# A nanobody at the strand and loop surface of a head-tail adaptor

A binder that covers β-strands and a neighbouring loop has to bury nonpolar side chains while leaving the polar groups among them with partners to replace water. This is the problem posed by the head-tail adaptor of Palleronia aestuarii, approached here with a nanobody. All structures and binding outcomes below are computed, and none is measured.

Target sequence: MKNVRLTRPLILERADRLPDGAGGFSETWEALGVLWADVAPRAGRQMAAPVATVSQMSYRIMVRGAPQSSPQRPVPGQRFRDGARVFHIRAVTEAAPLAHFLICFCDEEVAA

Starting nanobody: EVQLVESGGGLVQAGGSLRLSCVASGIDLRDHQNAWYRQPPGNERDWVATIVGDRTYYADSVKGRFTVSRDNAKNTLYLQMNSLEPEDTATYYCWDQDLGIWGQGTLVTVSS

Structure prediction before any mutation:
């Protein structure tokens, strides 16, 4: 295990889409629990010229592995929240035999 | 033989209080991440509260009414529930994240 430190508490959230009574939906987020995580930025891609004025806000977030039936197992489409910071989960993979860790590939939500 | 055993559930009038206990045996809970979840009849298991060390976290629906604590000398996790509402009716489970185990649950019924 290479220097994984699960020291940051993140709230795992699931999106709930609720009918708004007018034929559309409103979206709310339901907390599923707290996971301790190792949050690391992914090596960025330079974008735009002549100065790198846009960077991808991408993160690798590692958490302790959990069985499929766990209420706190992250899946794509969920998000992590750290106060005002929000990380949308795009992909999840297992980092070690027997799922000791999950690696969540996330994009941080950026205010417009 | 590692076990989590909840107790303290029962029937209570709306506005009342209950204190739930979760006693661990066969393992020392010190430094573990522990949580309470609840399962209303016919519904999914919902997150209630989490404790690790001195830090506590709560679902929005219970914040200000419920308090999670742990007594390491007694190897016991507690959930103090105040200002109970009928919507709090559920089977309450304790969870140990480090071991990946649940207790058996204790039923709380809140009557109007």
């Amino acid at each position: 295990m290479k220097n994984v430190r699960l020291t940051r508490p993140l709230i795992l959230e699931r999106a709930d889409r609720l009918p708004d009574g007018a034929g559309g939906f409103s979206e709310t987020w339901e907390a599923l629990g707290v996971l301790w995580a190792d949050v690391a930025p992914r090596a960025g891609r330079q974008m735009a010229a002549p100065v790198a004025t846009v960077s991808q806000m991408s993160y690798r977030i590692m958490v302790r592995g959990a069985p499929q039936s766990s209420p706190q197992r992250p899946v794509p489409g969920q998000r992590f929240r750290d106060g005002a910071r929000v990380f949308h989960i795009r992909a999840v993979t297992e980092a070690a035999p027997l799922a000791h860790f999950l690696i969540c590939f996330c994009d941080e939500e950026v205010a417009a | 033989e590692v076990q989590l055993v909840e107790s303290g559930g029962g029937l209570v009038q709306a506005g009342g209080s209950l204190r739930l206990s979760c006693v661990a045996s066969g393992i020392d809970l010190r430094d573990h991440q522990n949580a309470w979840y609840r399962q209303p009849p016919g519904n999914e298991r919902d997150w209630v509260a989490t404790i690790v060390g001195d830090r506590t976290y709560y679902a929005d629906s219970v914040k200000g009414r419920f308090t999670v604590s742990r007594d390491n000398a007694k190897n016991t996790l507690y959930l103090q529930m105040n200002s109970l509402e009928p919507e709090d009716t559920a089977t309450y489970y304790c969870w140990d994240q480090d071991l990946g185990i649940w207790g058996q649950g204790t039923l709380v019924t809140v009557s109007s």

Numbering runs sequentially along each chain and follows no antibody scheme. Residues belong to the binder unless labelled as the target's.

In the starting model, framework W47 lies across target A31 through V34. Y37 hydrogen-bonds to the backbone of target L32 and to target Q72, and joins W102 against target P71. E44 forms a salt bridge with target R14, while D46 sits near the like charge of target E30. Each design modifies the running best, initially this starting nanobody.

## CDR1 and CDR2 on the strand face

The first design combines Q to E at position 33 with R to W at position 55, and the pair seems to hurt predicted binding. Q33 rests against target W36 and hydrogen-bonds to the backbone of target V34, whereas R55 only grazes target T7, P9 and W36. Glutamate lacks the amide donor of glutamine and is costly to bury, which may matter here. The variant cannot be placed reliably, however, so its contacts offer no explanation.

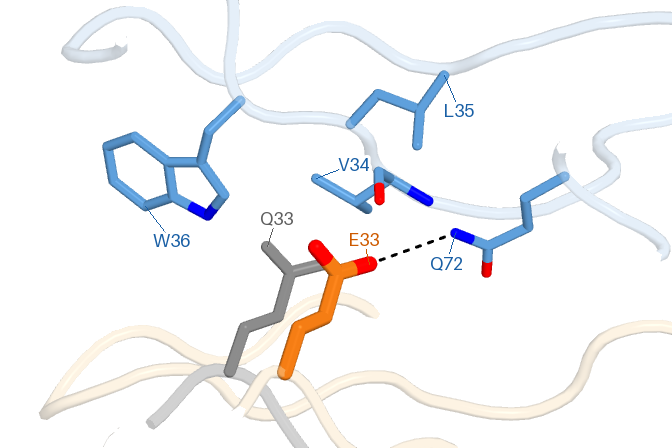
Q to E at position 33 near target V34, W36 and Q72, with the old side chain gray, the new one orange and target residues blue. These views use one predicted model apiece and draw its polar contacts as dashes; a bond that most other predictions lack is treated as absent in the text.

With R to K at position 55 and Y to R at position 57, the modelled complex seems far more loosely bound. Lysine preserves the charge at a peripheral position. Arginine replaces a ring that covers target P9, V34 and W36, and a flexible cation is plausibly a poor match for that nonpolar patch, though no dependable structure emerges.

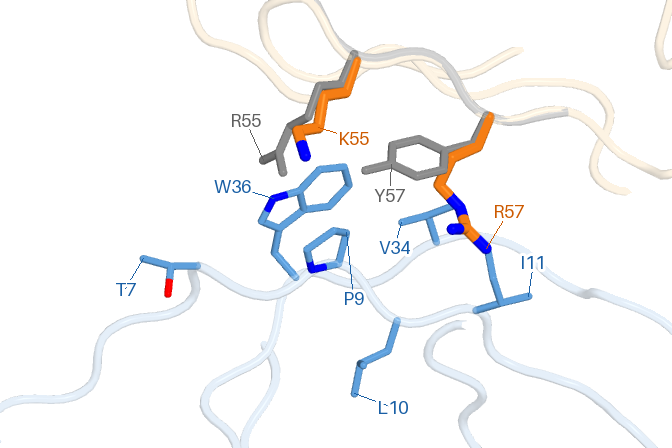
Y to R at position 57 and R to K at position 55, overlaid on the earlier pose near target P9, V34 and W36.

The sequence containing Q to W at position 33 and Y to W at position 57 is also predicted to bind far more loosely. Both original residues touch target W36, so two added indoles may crowd the same area. The binding mode is left uncertain.

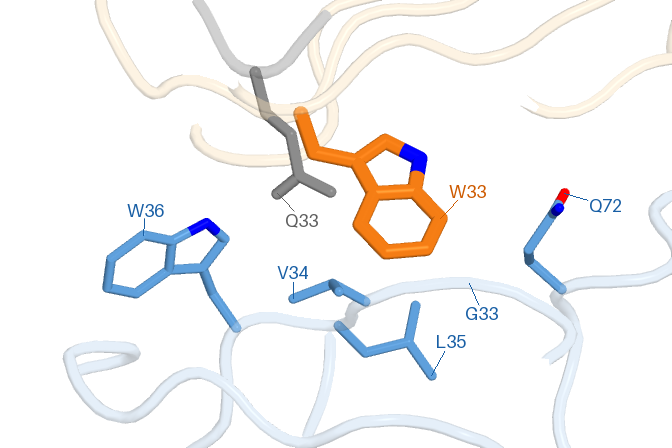
Q to W at position 33 beside target V34, L35 and W36.

## CDR1, CDR3 and the target loop

Should the binder carry Q to A at position 33 and G to S at position 100, its predicted affinity will rise. A33 keeps contact with target W36 but gives up the hydrogen bond to the backbone of target V34, which Q97 in CDR3 now makes. S100 reaches target P67, where glycine has no consistent contact, and W95 gains contact with target Q72. Shortening residue 33 may make room for Q97, although the substitutions are not tested separately. Both are carried into the new running best.

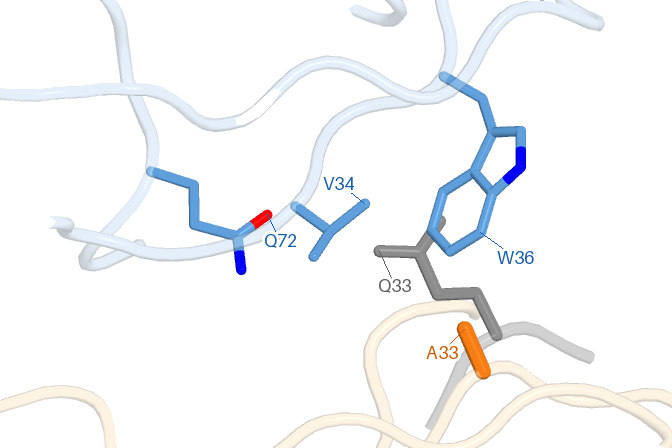
Q to A at position 33 with target V34, W36 and Q72.

R to W at position 55 with W to I at position 95 is expected to lower affinity greatly. W95 lies against target P71 and Q72, and isoleucine probably cannot reproduce that broad, flat surface. No reliable placement is found, and since W55 also appears in an earlier weakened design, either substitution could be responsible.

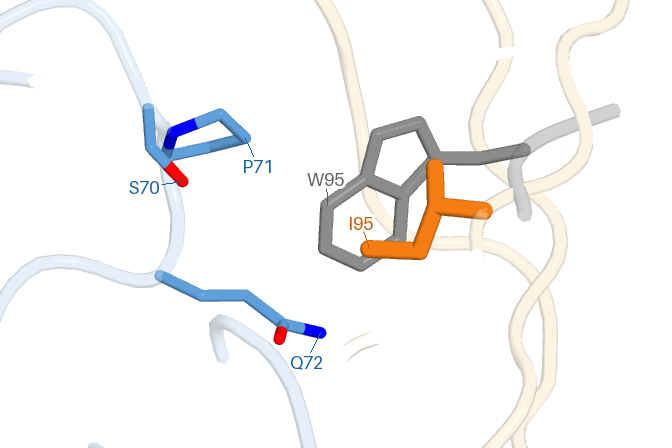
W to I at position 95 beside target S70, P71 and Q72.

## CDR2 and the rim of the site

After R to S at position 55 and Y to T at position 57, the binder is predicted to hold the target far more loosely than the running best does. R55 contributes only glancing contact, but Y57 here spans target P9 and V34. Threonine keeps a hydroxyl without the ring or its reach, a likely cost, though the model settles on no clear arrangement.

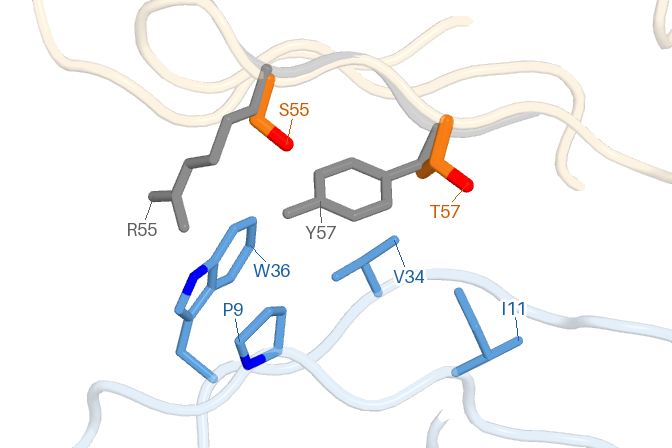
Y to T at position 57 and R to S at position 55, superimposed on the earlier pose near target P9, V34 and W36.

V to K at position 52 together with R to E at position 55 seems to help predicted binding, and both enter the running best. K52 lies against target W36 as valine does, and E55 skims target P9 and W36 as arginine does. These contacts do not explain the gain. The redistribution of charge across CDR2 may contribute, but neither substitution can be credited alone.

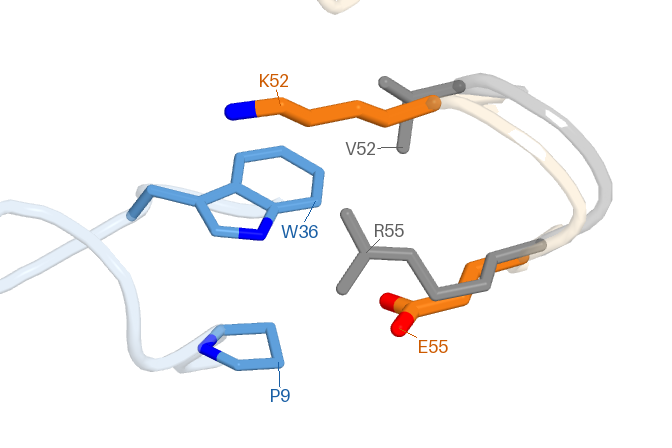
R to E at position 55 and V to K at position 52 near target P9 and W36.

With E to D at position 55 and D to E at position 98, the modelled complex seems about as tightly bound. The shorter D55 withdraws from target P9 and W36, while the longer E98 turns a slight contact with target R64 into a salt bridge. The effects may cancel, or both may be small, as is common for charges exposed to water. Neither substitution is kept.

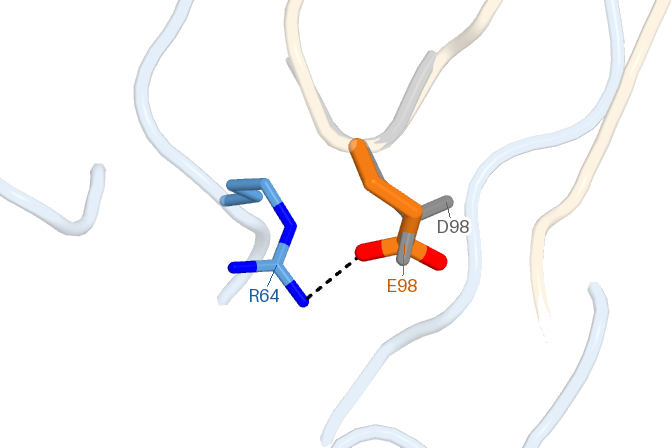
D to E at position 98 beside target R64.

The sequence containing A to P at position 33 and K to A at position 52 is predicted to bind with roughly unchanged tightness, so the running best stands. Both new residues still touch target W36. Proline, like alanine, is compact and nonpolar, and the tolerance of A52 suggests that the length and charge of lysine are not essential.

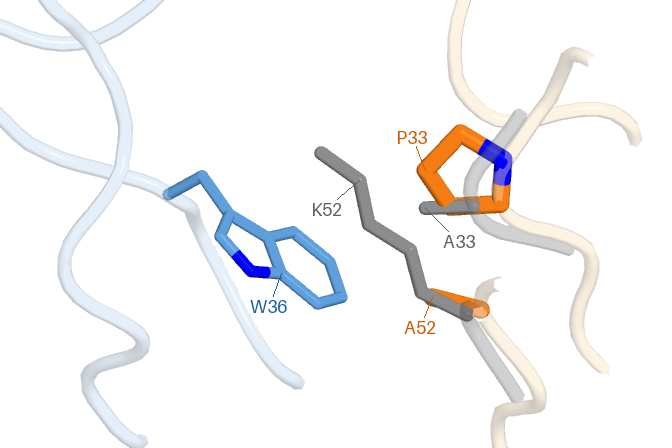
A to P at position 33 and K to A at position 52 beside target W36.

Should the binder carry A to M at position 33 and Y to S at position 57, its predicted affinity will fall sharply. Methionine restores bulk beside target W36, and serine removes the ring covering target P9, V34 and W36. Crowding and lost burial are both plausible, but the structure is too uncertain to distinguish them.

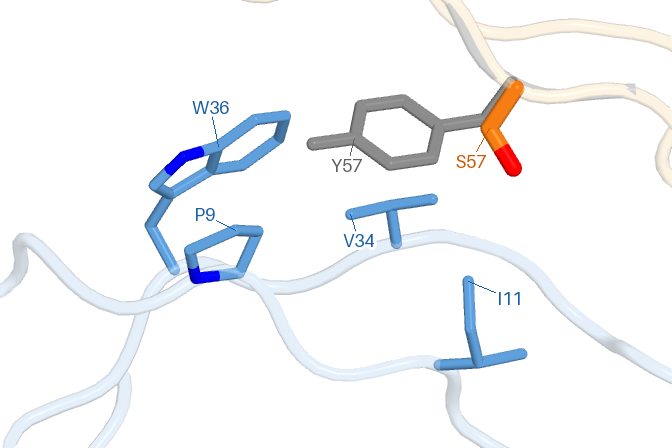
Y to S at position 57, laid onto the earlier pose with target P9, V34 and W36.

## CDR3 between strand and loop

D to T at position 98 with S to G at position 100 is expected to leave affinity about intact, and is not adopted. T98 brushes target R64 much as aspartate does, while G100 loses the contact with target P67. Because glycine returns at little apparent cost, the earlier gain from A33 and S100 probably owes more to alanine, although the simultaneous change at 98 leaves some doubt.

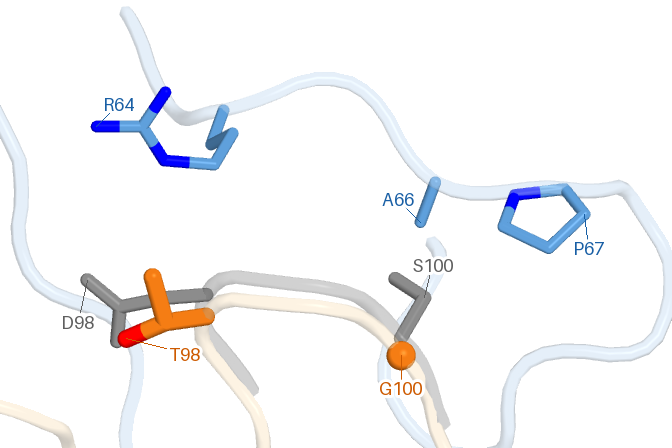
S to G at position 100 and D to T at position 98 near target R64, A66 and P67.

After T to W at position 50 and Q to W at position 97, the binder is predicted to hold on far more loosely than the running best does. T50 sits against target V34 and W36, and Q97 links the backbone of target V34 to target Q72 through hydrogen bonds. Indoles may be too large for these interior positions, and the variant has no trustworthy docking geometry.

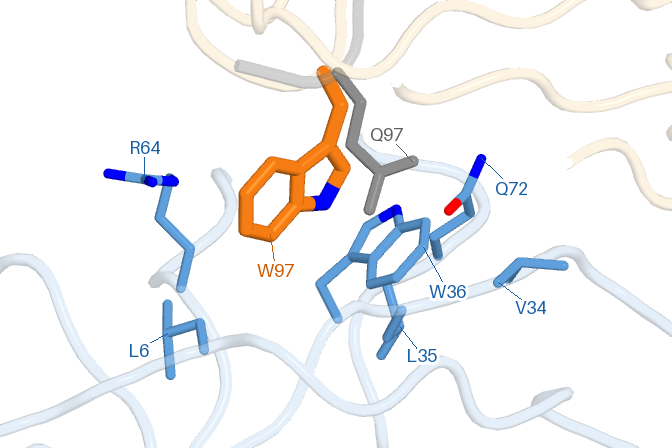
Q to W at position 97 among target V34, L35, W36 and Q72.

Q to E at position 97 with S to D at position 100 seems to hurt predicted binding severely. An amide can both donate and accept hydrogen bonds, whereas the carboxylate of E97 can only accept. D100 adds another acid at the position facing target P67. The cost of stripping water from these charges is a possible cause, unconfirmed because the complex is poorly defined.

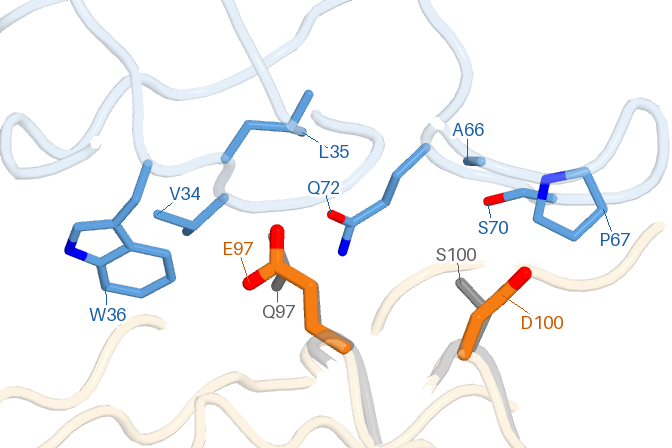
Q to E at position 97 and S to D at position 100, overlaid on the earlier pose near target V34, P67 and Q72.

With T to N at position 50 and S to W at position 100, the modelled complex seems more loosely bound. N50 retains contact with target V34 and W36 and adds a hydrogen bond to the backbone of target V34. W100 spreads over target G65, A66, P67, S70 and Q72, bonding to the backbone of target G65. Elsewhere, K52 bonds to the backbone of target L6, E55 bonds to target W36, and Y37 leans on target Q72.

Against these gains, Y37 and W102 both leave target P71, and Q97 loses its bond to target Q72. The interface appears to shift, and the new contacts may be worth less than those they displace.

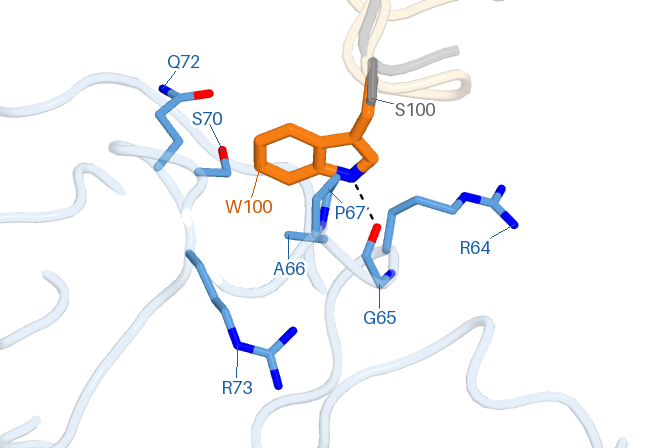
S to W at position 100 along target G65, A66, P67, S70 and Q72.

## The two flanks of target W36

The sequence containing Y to I at position 57 and Q to L at position 97 is predicted to bind far more loosely. I57 keeps target V34 but no longer reaches target P9 or W36. L97 touches target L35 in place of the glutamine's hydrogen bonds, and W95 parts from target Q72. Nonpolar character alone seems insufficient to replace the shape of the ring and the polarity of the amide.

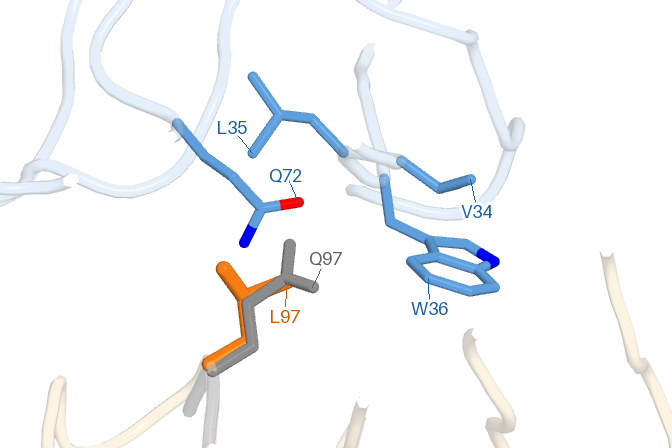
Q to L at position 97 near target V34, L35, W36 and Q72.

Should the binder carry K to F at position 52 and Q to E at position 97, its predicted affinity will fall. F52 preserves contact with target W36. E97 rests against target W36 and Q72 without the hydrogen bonds of glutamine, and W95 again loses target Q72, although D98 gains a salt bridge with target R64. Since position 52 accommodates both lysine and alanine, the lost amide is the likelier cause.

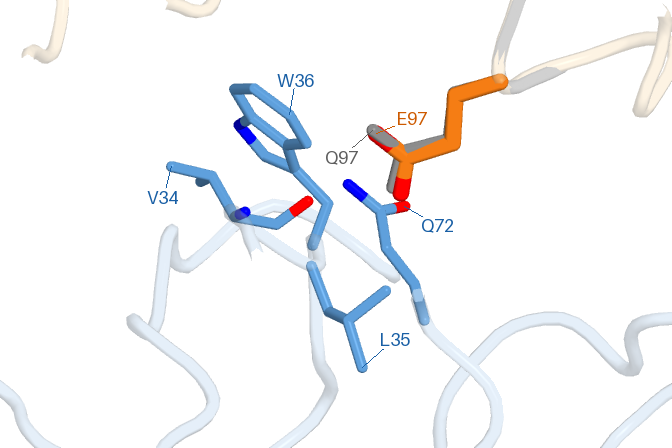
Q to E at position 97 with target V34, L35, W36 and Q72.

E to P at position 55 with Y to D at position 57 is expected to lower affinity. P55 loses an already faint contact, and D57 only skims target I11 and V34 where tyrosine covers target P9, V34 and W36. Uncovering that patch is a reasonable explanation, though the contacts do not show why the decline is milder than with other replacements of Y57.

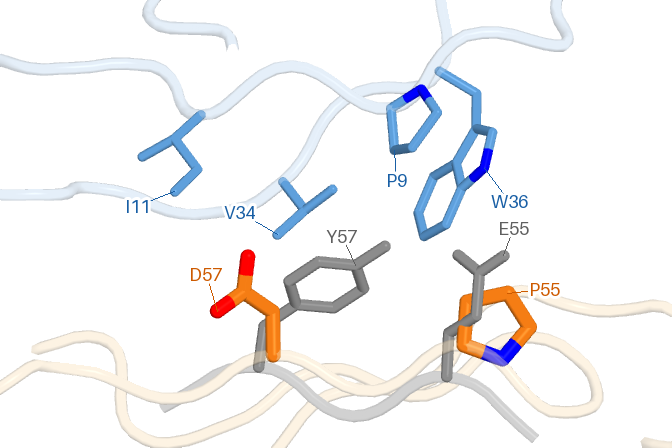
Y to D at position 57 and E to P at position 55 near target P9, I11, V34 and W36.

After Q to F at position 97 and S to I at position 100, the binder is predicted to hold the target far more loosely than the running best does. I100 maintains contact with target P67. F97 lies against target Q72 but cannot hydrogen-bond to it or to the backbone of target V34, and W95 loses its contact with target Q72. The missing polar link again seems the main cost.

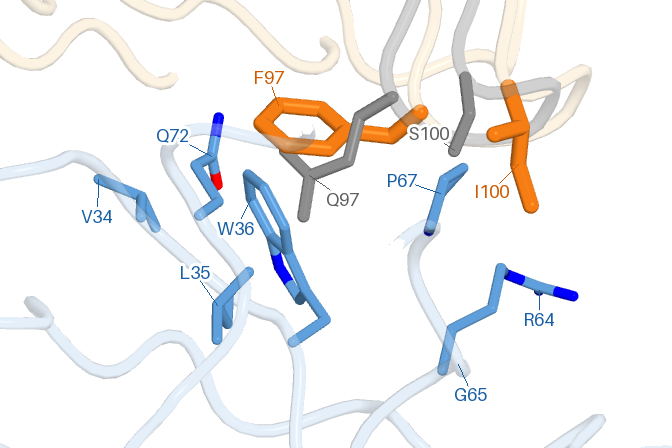
Q to F at position 97 and S to I at position 100 near target V34, P67 and Q72.

## The interface as a whole

The best design carries Q to A at position 33, V to K at position 52, R to E at position 55 and G to S at position 100. It is predicted to bind far better than the starting nanobody, with moderate confidence in the modelled interface.

Final nanobody: EVQLVESGGGLVQAGGSLRLSCVASGIDLRDHANAWYRQPPGNERDWVATIKGDETYYADSVKGRFTVSRDNAKNTLYLQMNSLEPEDTATYYCWDQDLSIWGQGTLVTVSS

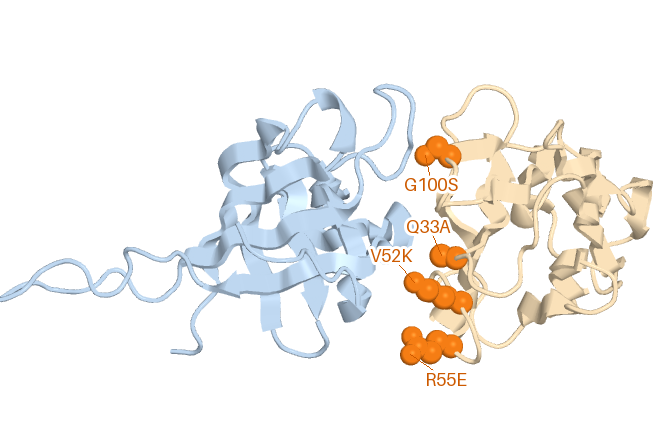
The final complex, with the target pale blue, the binder pale orange and side chains that differ from the start as orange spheres.

The predictions favor tyrosine at position 57, covering target P9, V34 and W36, and glutamine at 97, linking the backbone of target V34 to target Q72. Every design that replaces either fares worse, though always with a second substitution present. They also favor a compact residue at 33, alanine or proline, and support keeping T50 against the strand and W95 against the loop. Framework Y37, E44, W47 and W102 supply the remaining modelled interface, but are never varied.

The rim allows more freedom: lysine or alanine at 52, either acid at 55, an acid or threonine at 98, and serine or glycine at 100. The predictions argue against bulk at 33, 50 or 100, against charged or purely nonpolar replacements for the amide at 97, and against new contacts gained at the expense of those with target P71 and Q72.